Interviewer: The target is an immunity protein 35 domain-containing protein from Hyphomicrobiales, or possibly one domain of it.

Its sequence is: MDVHNAAEAETIFRTKFLSTLKHDFVVLETQEHDFGWVFLYTTRRYVETKDPSTLVPGSGPVVVLRNGDVVPLTTSAPPDMAIAAFEADWRKAQGR

The binder is a nanobody that starts as: QVQLQESGGGLVQAGGSLRLSCAASGRTSEDRSEGWFRKAPGKEREFVAAINRIFLTVYYADSVKGRFAFSRDNAKNTVYLQMNSLKPEDTAVYYCVALRMDISRNGSKKKKPYWGQGTQVTVSS

Folding the sequences together gives this model.
């Protein structure tokens, strides 16, 4: 499946990833990269209340690749570092 | 362009210490993040430590917290990773990374990563 833009990527993110989770999540940020799109997300409740108790642990960045694959990134690193590490691994796999 | 050079790796007995260095060339901006990752055979790349240079916040992976200390020498454009109480499971190639914010009037928001070549750390039991 070829993904051509952010709107298609978000549909895949919602149907393949968010749909498997219990909470009501909203997208905070979408980033386009050479490999695809990165989604940052949190609970609707947190956006409305700013109450830290409404955050869901383990809500790390999620990649939708241009082929439609969905890859949740590590939560053991700050988001910008997790994205950088993923890109490095992705570029290495492309150049083999 | 930023180039990164790691040094300070080597062989050390368990319980020992090493200090890794990462020297950056061509740096003129103070608005980037810097960090360390490591890769051991048969394992995926693992986050070790990072600093956000704007907020001066230092983050550590749980596995190294209290044993490793991140520091920076601004005059030399060099970051360090002091590794104490080393364990065999710390054995890996250690990579430094720098994220440079490209700030333009067109609103570019991407942090561009620059990676070093890696330095081997081997901890014998």
């Amino acid at each position: 499946m070829d993904v051509h833009n952010a709107a298609e990527a978000e549909t895949i993110f919602r149907t393949k990833f968010l749909s498997t989770l219990k909470h009501d999540f909203v997208v905070l940020e979408t980033q386009e990269h050479d490999f695809g799109w990165v989604f940052l997300y949190t609970t609707r409740r947190y956006v409305e209340t700013k109450d830290p108790s409404t955050l869901v642990p383990g809500s790390g960045p999620v990649v939708v690749l241009r082929n439609g694959d969905v890859v949740p990134l590590t939560t053991s690193a700050p988001p910008d570092m997790a994205i950088a590490a993923f890109e490095a691994d992705w570029r290495k796999a492309q150049g083999r | 362009q930023v180039q990164l050079q790691e040094s300070g790796g080597g062989l050390v007995q368990a319980g020992g210490s090493l200090r890794l260095s990462c020297a950056a060339s061509g740096r003129t901006s103070e608005d980037r993040s810097e960090g360390w990752f490591r890769k051991a055979p048969g394992k995926e790349r693992e986050f070790v430590a990072a600093i956000n240079r704007i907020f001066l916040t230092v983050y550590y992976a749980d596995s190294v917290k209290g044993r490793f200390a991140f520091s920076r020498d601004n005059a030399k454009n060099t970051v360090y990773l002091q590794m104490n109480s080393l364990k065999p499971e710390d054995t890996a190639v250690y990579y430094c990374v720098a994220l440079r914010m490209d700030i333009s009037r067109n609103g570019s928001k991407k942090k561009k990563p620059y990676w070093g070549q890696g330095t081997q750390v081997t901890v014998s039991s």

How does it sit on the target?

Designer: Much of the contact comes from its framework. Numbering sequentially along each chain, the nanobody's Phe37, Phe47 and Trp115, with Ala50 and Tyr59 from CDR2, cover a nonpolar patch on the target: Ala77 and Pro78 in a loop, and Met81, Ala84, Ala85 and Ala88 on a helix. CDR3 adds Val97, Leu99 and Pro113 against that helix. The nanobody's Arg45 and Lys111 form salt bridges with the target's Asp89 and Asp80, respectively, and Lys110 hydrogen-bonds to the backbone of target Glu32. All structures here come from models, and the effects on binding are computed from them, not measured.

Interviewer: What happens with Leu99 to Tyr, in CDR3?

Designer: It is predicted to weaken binding greatly. Leucine rests against the target's Asp80 and Met81, whereas the tyrosine variant cannot be placed reliably on the target. A large aromatic ring probably needs more room than this spot offers, so Leu99 stays.

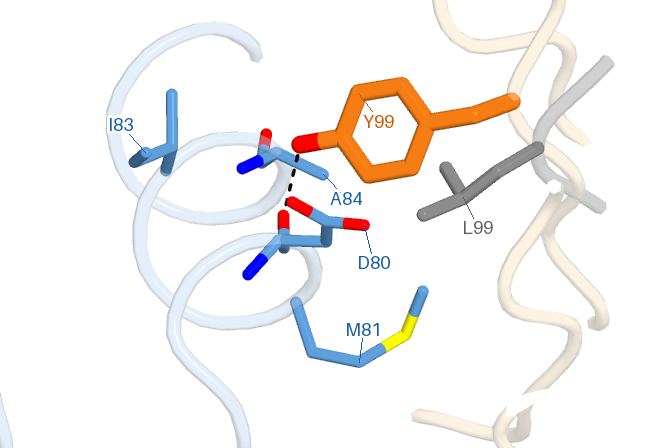
Leu99 to Tyr, with the old side chain in gray, the new one in orange, and the target's Asp80, Met81, Ile83 and Ala84 in blue. Each close-up shows one of several predicted models, with close polar atoms joined by dashes; some don't hold up in repeat predictions, and the text doesn't count them.

Interviewer: And Lys112 to Tyr, further along that loop?

Designer: That variant is expected to be a weaker binder. Neither side chain keeps a consistent contact with the target, so the contacts don't explain it. Losing a positive charge near an acidic surface is one possible cause.

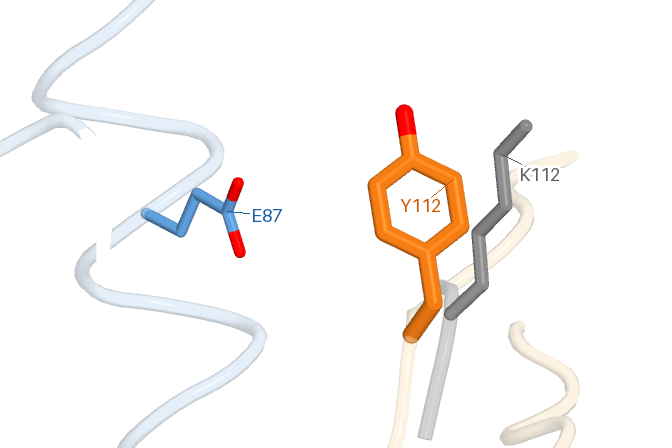
Lys112 to Tyr, shown with the target's Glu87.

Interviewer: The next step pairs Glu34 to Tyr with Gly35 to Ser, both in CDR1.

Designer: The pair is computed to be highly unfavorable. Both original residues just graze the target's Met81, and the variant has no dependable binding position. Added bulk may crowd the methionine, though I can't separate the two substitutions.

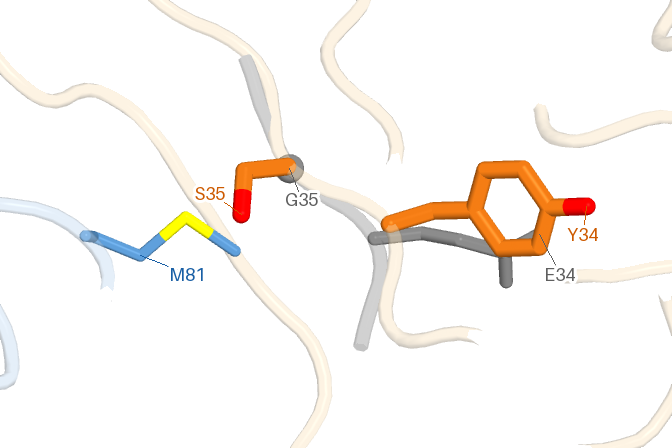
Glu34 to Tyr and Gly35 to Ser, laid onto the earlier design's pose, with the target's Met81.

Interviewer: What about Tyr59 to Leu in CDR2, together with Pro113 to Met in CDR3?

Designer: This is expected to be a much weaker binder. Tyr59 lies against the target's Pro78, and Pro113 against its Ala84. With both replaced, the placement becomes uncertain. The loss of a flat ring against proline could matter, as could a longer, more flexible residue at 113.

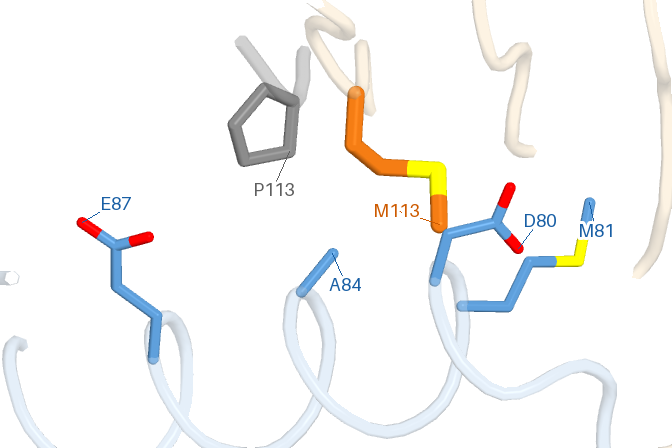
Pro113 to Met, with the target's Asp80, Met81, Ala84 and Glu87.

Interviewer: How does Leu99 to Val fare?

Designer: It is predicted to strengthen binding. Valine still meets the target's Asp80 but gives up Met81, and the nanobody's Ser33 now settles against Asp80 too. The shorter side chain may let CDR1 approach the helix more closely. This becomes the working design.

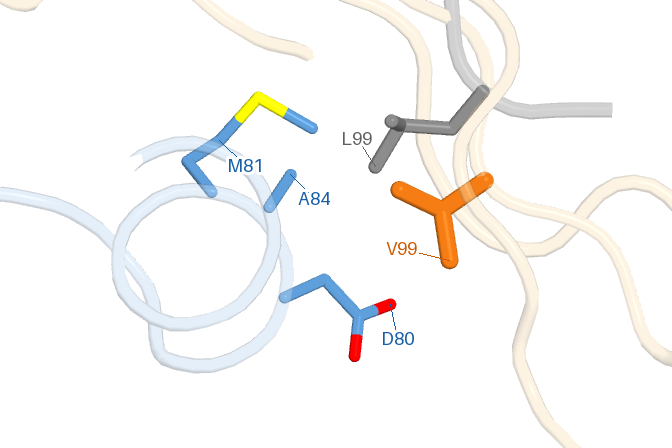
Leu99 to Val, with the target's Asp80, Met81 and Ala84.

Interviewer: On that design, what do Arg32 to Ser in CDR1 and Asp102 to Val in CDR3 do?

Designer: Together they are computed to be favorable, and both carry forward. Arg32 only brushes the target's Asp80, serine has no lasting contact, and position 102 has none either way. Elsewhere, the nanobody's Arg45 gains a hydrogen bond to the backbone of target Ala85. That suggests a small shift in seating, which I can't credit to either substitution alone.

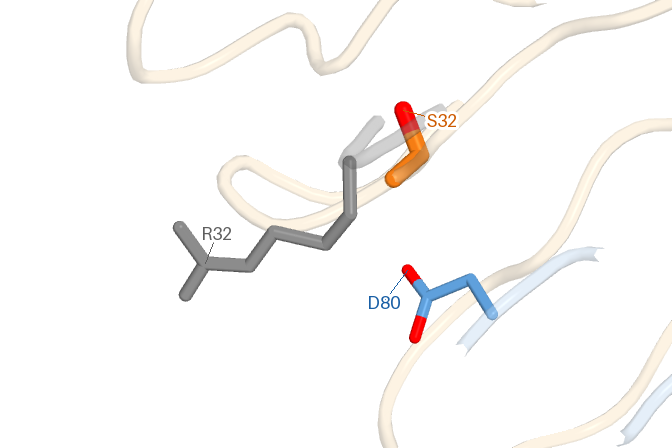
Arg32 to Ser, with the target's Asp80.

Interviewer: Next come Ser33 to Ala in CDR1 and Lys109 to Arg in CDR3.

Designer: They are predicted to weaken binding. In the working design, Ser33 hydrogen-bonds to the target's Asp80, while alanine, lacking a hydroxyl, only skims Asp80 and Met81. The nanobody's Ser32 picks up a bond to Asp80, but Arg45 loses its backbone bond. Position 109 has no regular partner before or after, so Ala33 is the likelier cause.

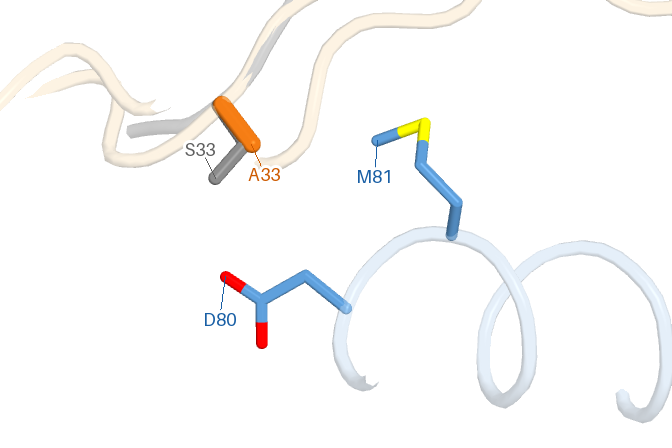
Ser33 to Ala, with the target's Asp80 and Met81.

Interviewer: And Gly35 to Tyr, combined with Ser104 to Asn in CDR3?

Designer: That combination is computed to be very unfavorable, and it yields no trustworthy model of the complex. Gly35 lightly touches the target's Met81, whereas Ser104 has no persistent contact. I suspect the ring has nowhere to go, although this step doesn't isolate it.

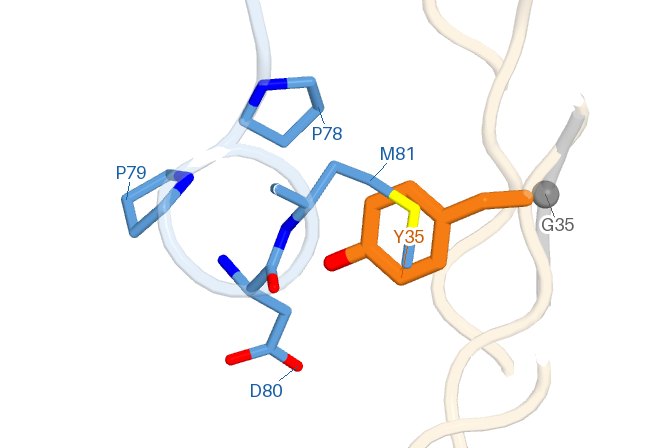
Gly35 to Tyr, laid onto the earlier design's pose, with the target's Pro78, Pro79, Asp80 and Met81.

Interviewer: What does Val99 to Pro do?

Designer: It is predicted to weaken binding sharply. Valine sits against the target's Asp80, but with proline no clear binding arrangement emerges. The two are similar in size, so the backbone is the likely problem: proline restricts its angles and removes an amide hydrogen near the base of CDR3.

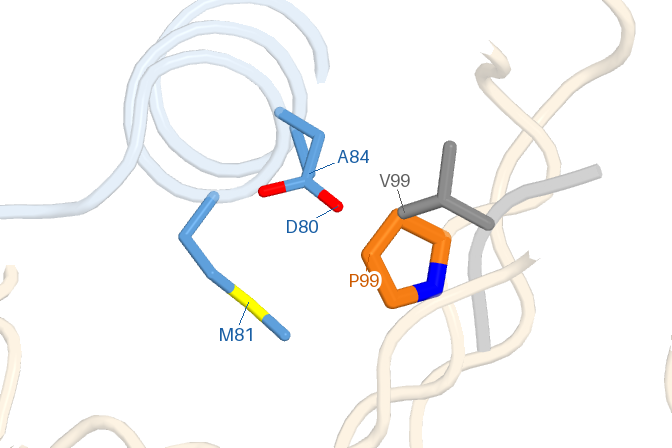
Val99 to Pro, with the target's Asp80, Met81 and Ala84.

Interviewer: How about Lys111 to Pro, also in CDR3?

Designer: The variant is expected to be a weaker binder. Lysine's salt bridge to target Asp80 disappears, and proline leans on the target's Gln31 and His33 instead. The nanobody's Ser33 also loses its packing against Asp80, and Arg45 trades its backbone bond to target Ala85 for simple packing. The new contacts apparently don't repay those losses.

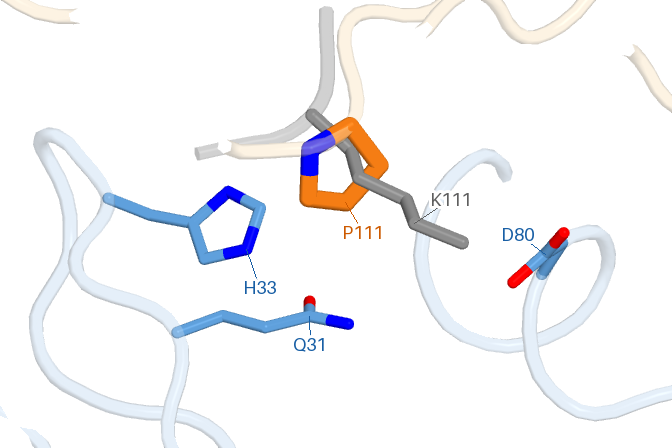
Lys111 to Pro, with the target's Gln31, His33 and Asp80.

Interviewer: Then there is Ser33 to Arg, with Lys110 to Glu in CDR3.

Designer: This step is computed to be strongly unfavorable. Beforehand, Ser33 bonds to target Asp80, and Lys110 now only grazes the target's Glu32 and Asp34. Afterward, the complex is too uncertain to read contacts from. Arginine may be too big for the serine's place despite its complementary charge, and glutamate would bring a negative charge toward two others.

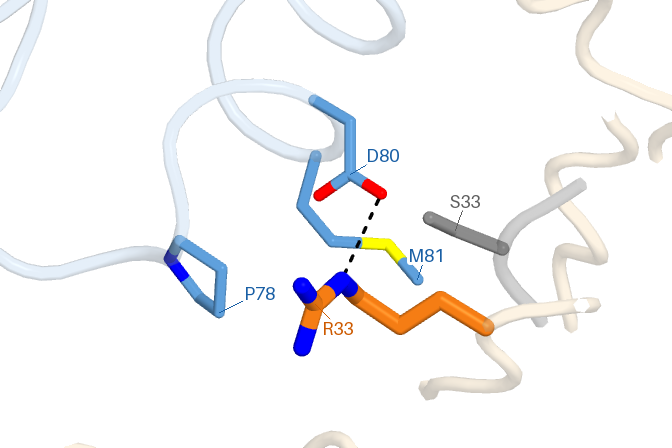
Ser33 to Arg, with the target's Pro78, Asp80 and Met81.

Interviewer: What of Ser33 to Asp plus Gly35 to Thr?

Designer: A much weaker binder is expected, and the nanobody sits differently. Asp33 puts a negative charge close to the target's Asp80, where serine offers a hydrogen bond, and Thr35 loses glycine's faint contact with target Met81. Repulsion and crowding could both contribute.

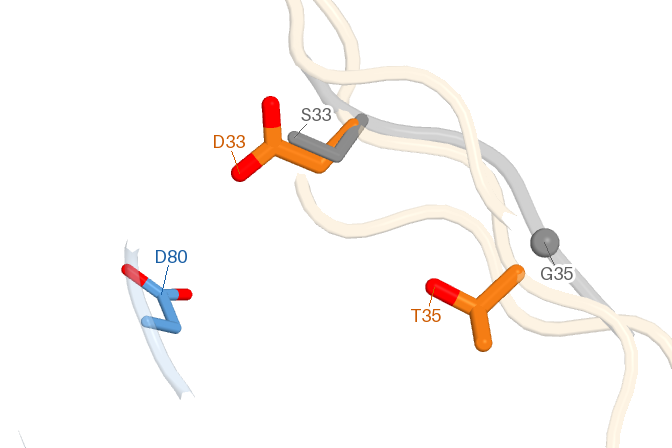
Ser33 to Asp and Gly35 to Thr, with the old binder laid onto the new pose and the target's Asp80 shown.

Interviewer: How do Lys110 to Arg and Pro113 to Ala turn out?

Designer: They are predicted to strengthen binding, and both join the working design. Where lysine hardly engages, arginine lies against the target's Glu32 and forms salt bridges with both Glu32 and Asp34, though it also nears the target's positive Arg66. Its broad guanidinium group suits a pair of carboxylates. Ala113 keeps proline's contact with target Ala84 but drops the one with Glu87. The new bridges are a plausible explanation, but neither substitution appears alone.

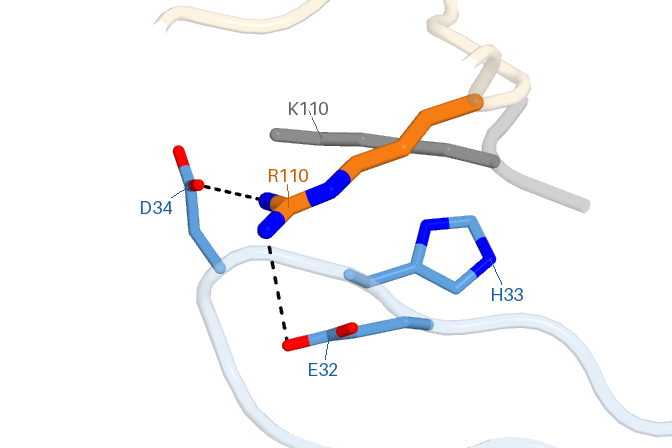
Lys110 to Arg, with the target's Glu32, His33 and Asp34.

Interviewer: What happens with Gly35 to Tyr by itself?

Designer: It is computed to be highly unfavorable. Glycine's light touch on target Met81 again gives way to a complex with no reliable arrangement. This time tyrosine alone is responsible, which supports the idea that the methionine needs the space glycine leaves.

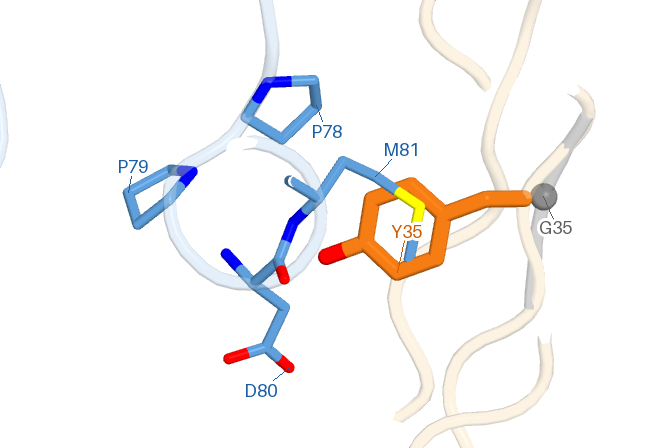
Gly35 to Tyr alone, laid onto the earlier design's pose, with the target's Pro78, Pro79, Asp80 and Met81.

Interviewer: And Arg53 to Tyr in CDR2, with Lys111 to Phe?

Designer: Predicted binding is about unchanged, so the working design stays. Position 53 holds no stable contact in either form. Phe111 gives up the salt bridge but packs against the target's Gln31, Asp80 and Ile83, and its backbone hydrogen-bonds to Gln31. The nanobody's Arg110 shifts its packing from target Glu32 to Gln31 and His33, while Ser33's packing and Arg45's backbone bond are lost. The gains and losses seem to cancel.

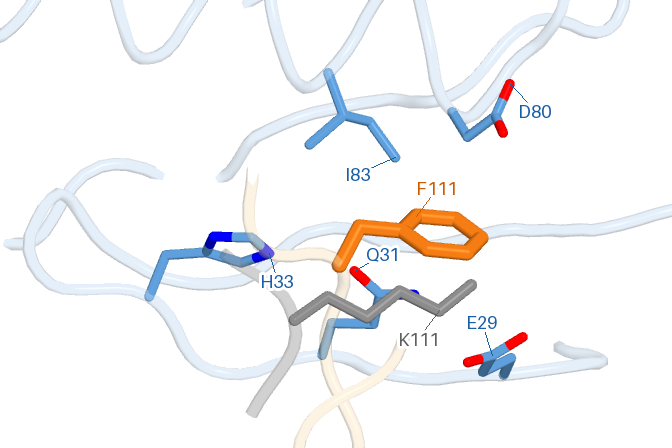
Lys111 to Phe, with the target's Glu29, Gln31, His33, Asp80 and Ile83.

Interviewer: What about Phe55 to Gly in CDR2, along with Ala113 to Gln?

Designer: That pair is predicted to weaken binding greatly. Glutamine keeps alanine's contact with target Ala84, bonds to its backbone, and adds packing and a hydrogen bond with target Glu87. However, Arg110 loses its packing and salt bridge with target Glu32. Position 55 has no sustained contact either way, though glycine could loosen CDR2. Extra local contacts may come at the expense of the fit elsewhere.

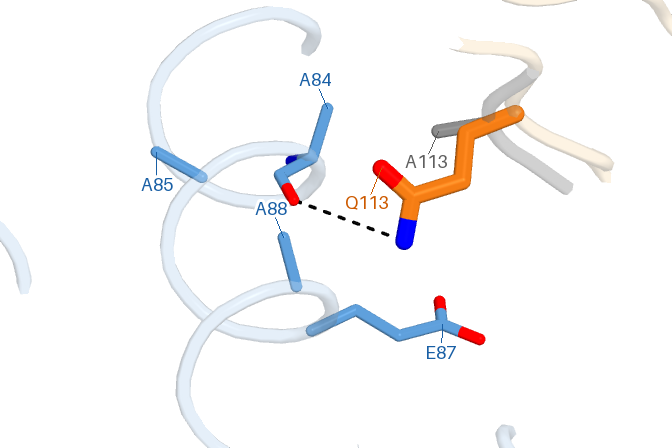
Ala113 to Gln, with the target's Ala84, Ala85, Glu87 and Ala88.

Interviewer: Which design comes out best overall?

Designer: The one carrying Arg32 to Ser, Leu99 to Val, Asp102 to Val, Lys110 to Arg and Pro113 to Ala. It is expected to be a much stronger binder than the start, and its interface is modelled with confidence.

Its sequence is: QVQLQESGGGLVQAGGSLRLSCAASGRTSEDSSEGWFRKAPGKEREFVAAINRIFLTVYYADSVKGRFAFSRDNAKNTVYLQMNSLKPEDTAVYYCVAVRMVISRNGSKRKKAYWGQGTQVTVSS

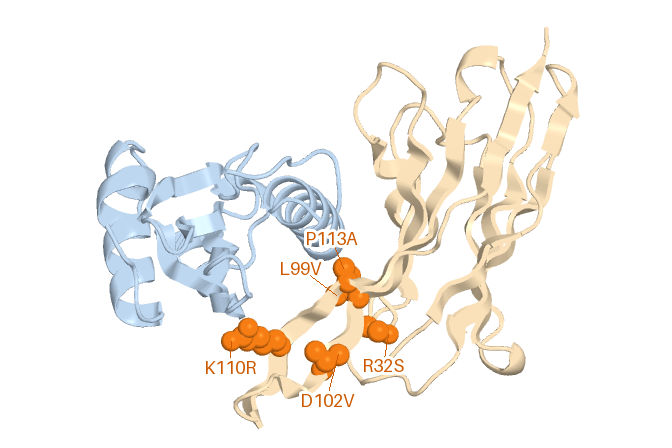
The whole final complex, with the target in pale blue, the nanobody in pale orange, and side chains that differ from the start as orange spheres.

Interviewer: So what does this target want from a binder?

Designer: The predictions favor a nonpolar center with positive charges around it. The nanobody's aromatic Phe37, Phe47, Tyr59 and Trp115, with the smaller Ala50, Val97 and Ala113, cover the target's patch from Ala77 to Ala88, although most of those positions are never varied. At the edges, Arg45 pairs with target Asp89, Arg110 with target Glu32 and Asp34, and Lys111 with target Asp80. Aromatic packing may be an even trade at 111.

Near the target's Asp80 and Met81, they favor small nanobody residues: a hydrogen-bonding serine at 33, glycine at 35 and valine at 99. They argue most directly against tyrosine at 35, 99 or 112, and proline at 99 or 111. From paired substitutions only, they also suggest avoiding long side chains at 33 or 113, and negative charges at 33 or 110, where the binder faces the target's own acidic residues.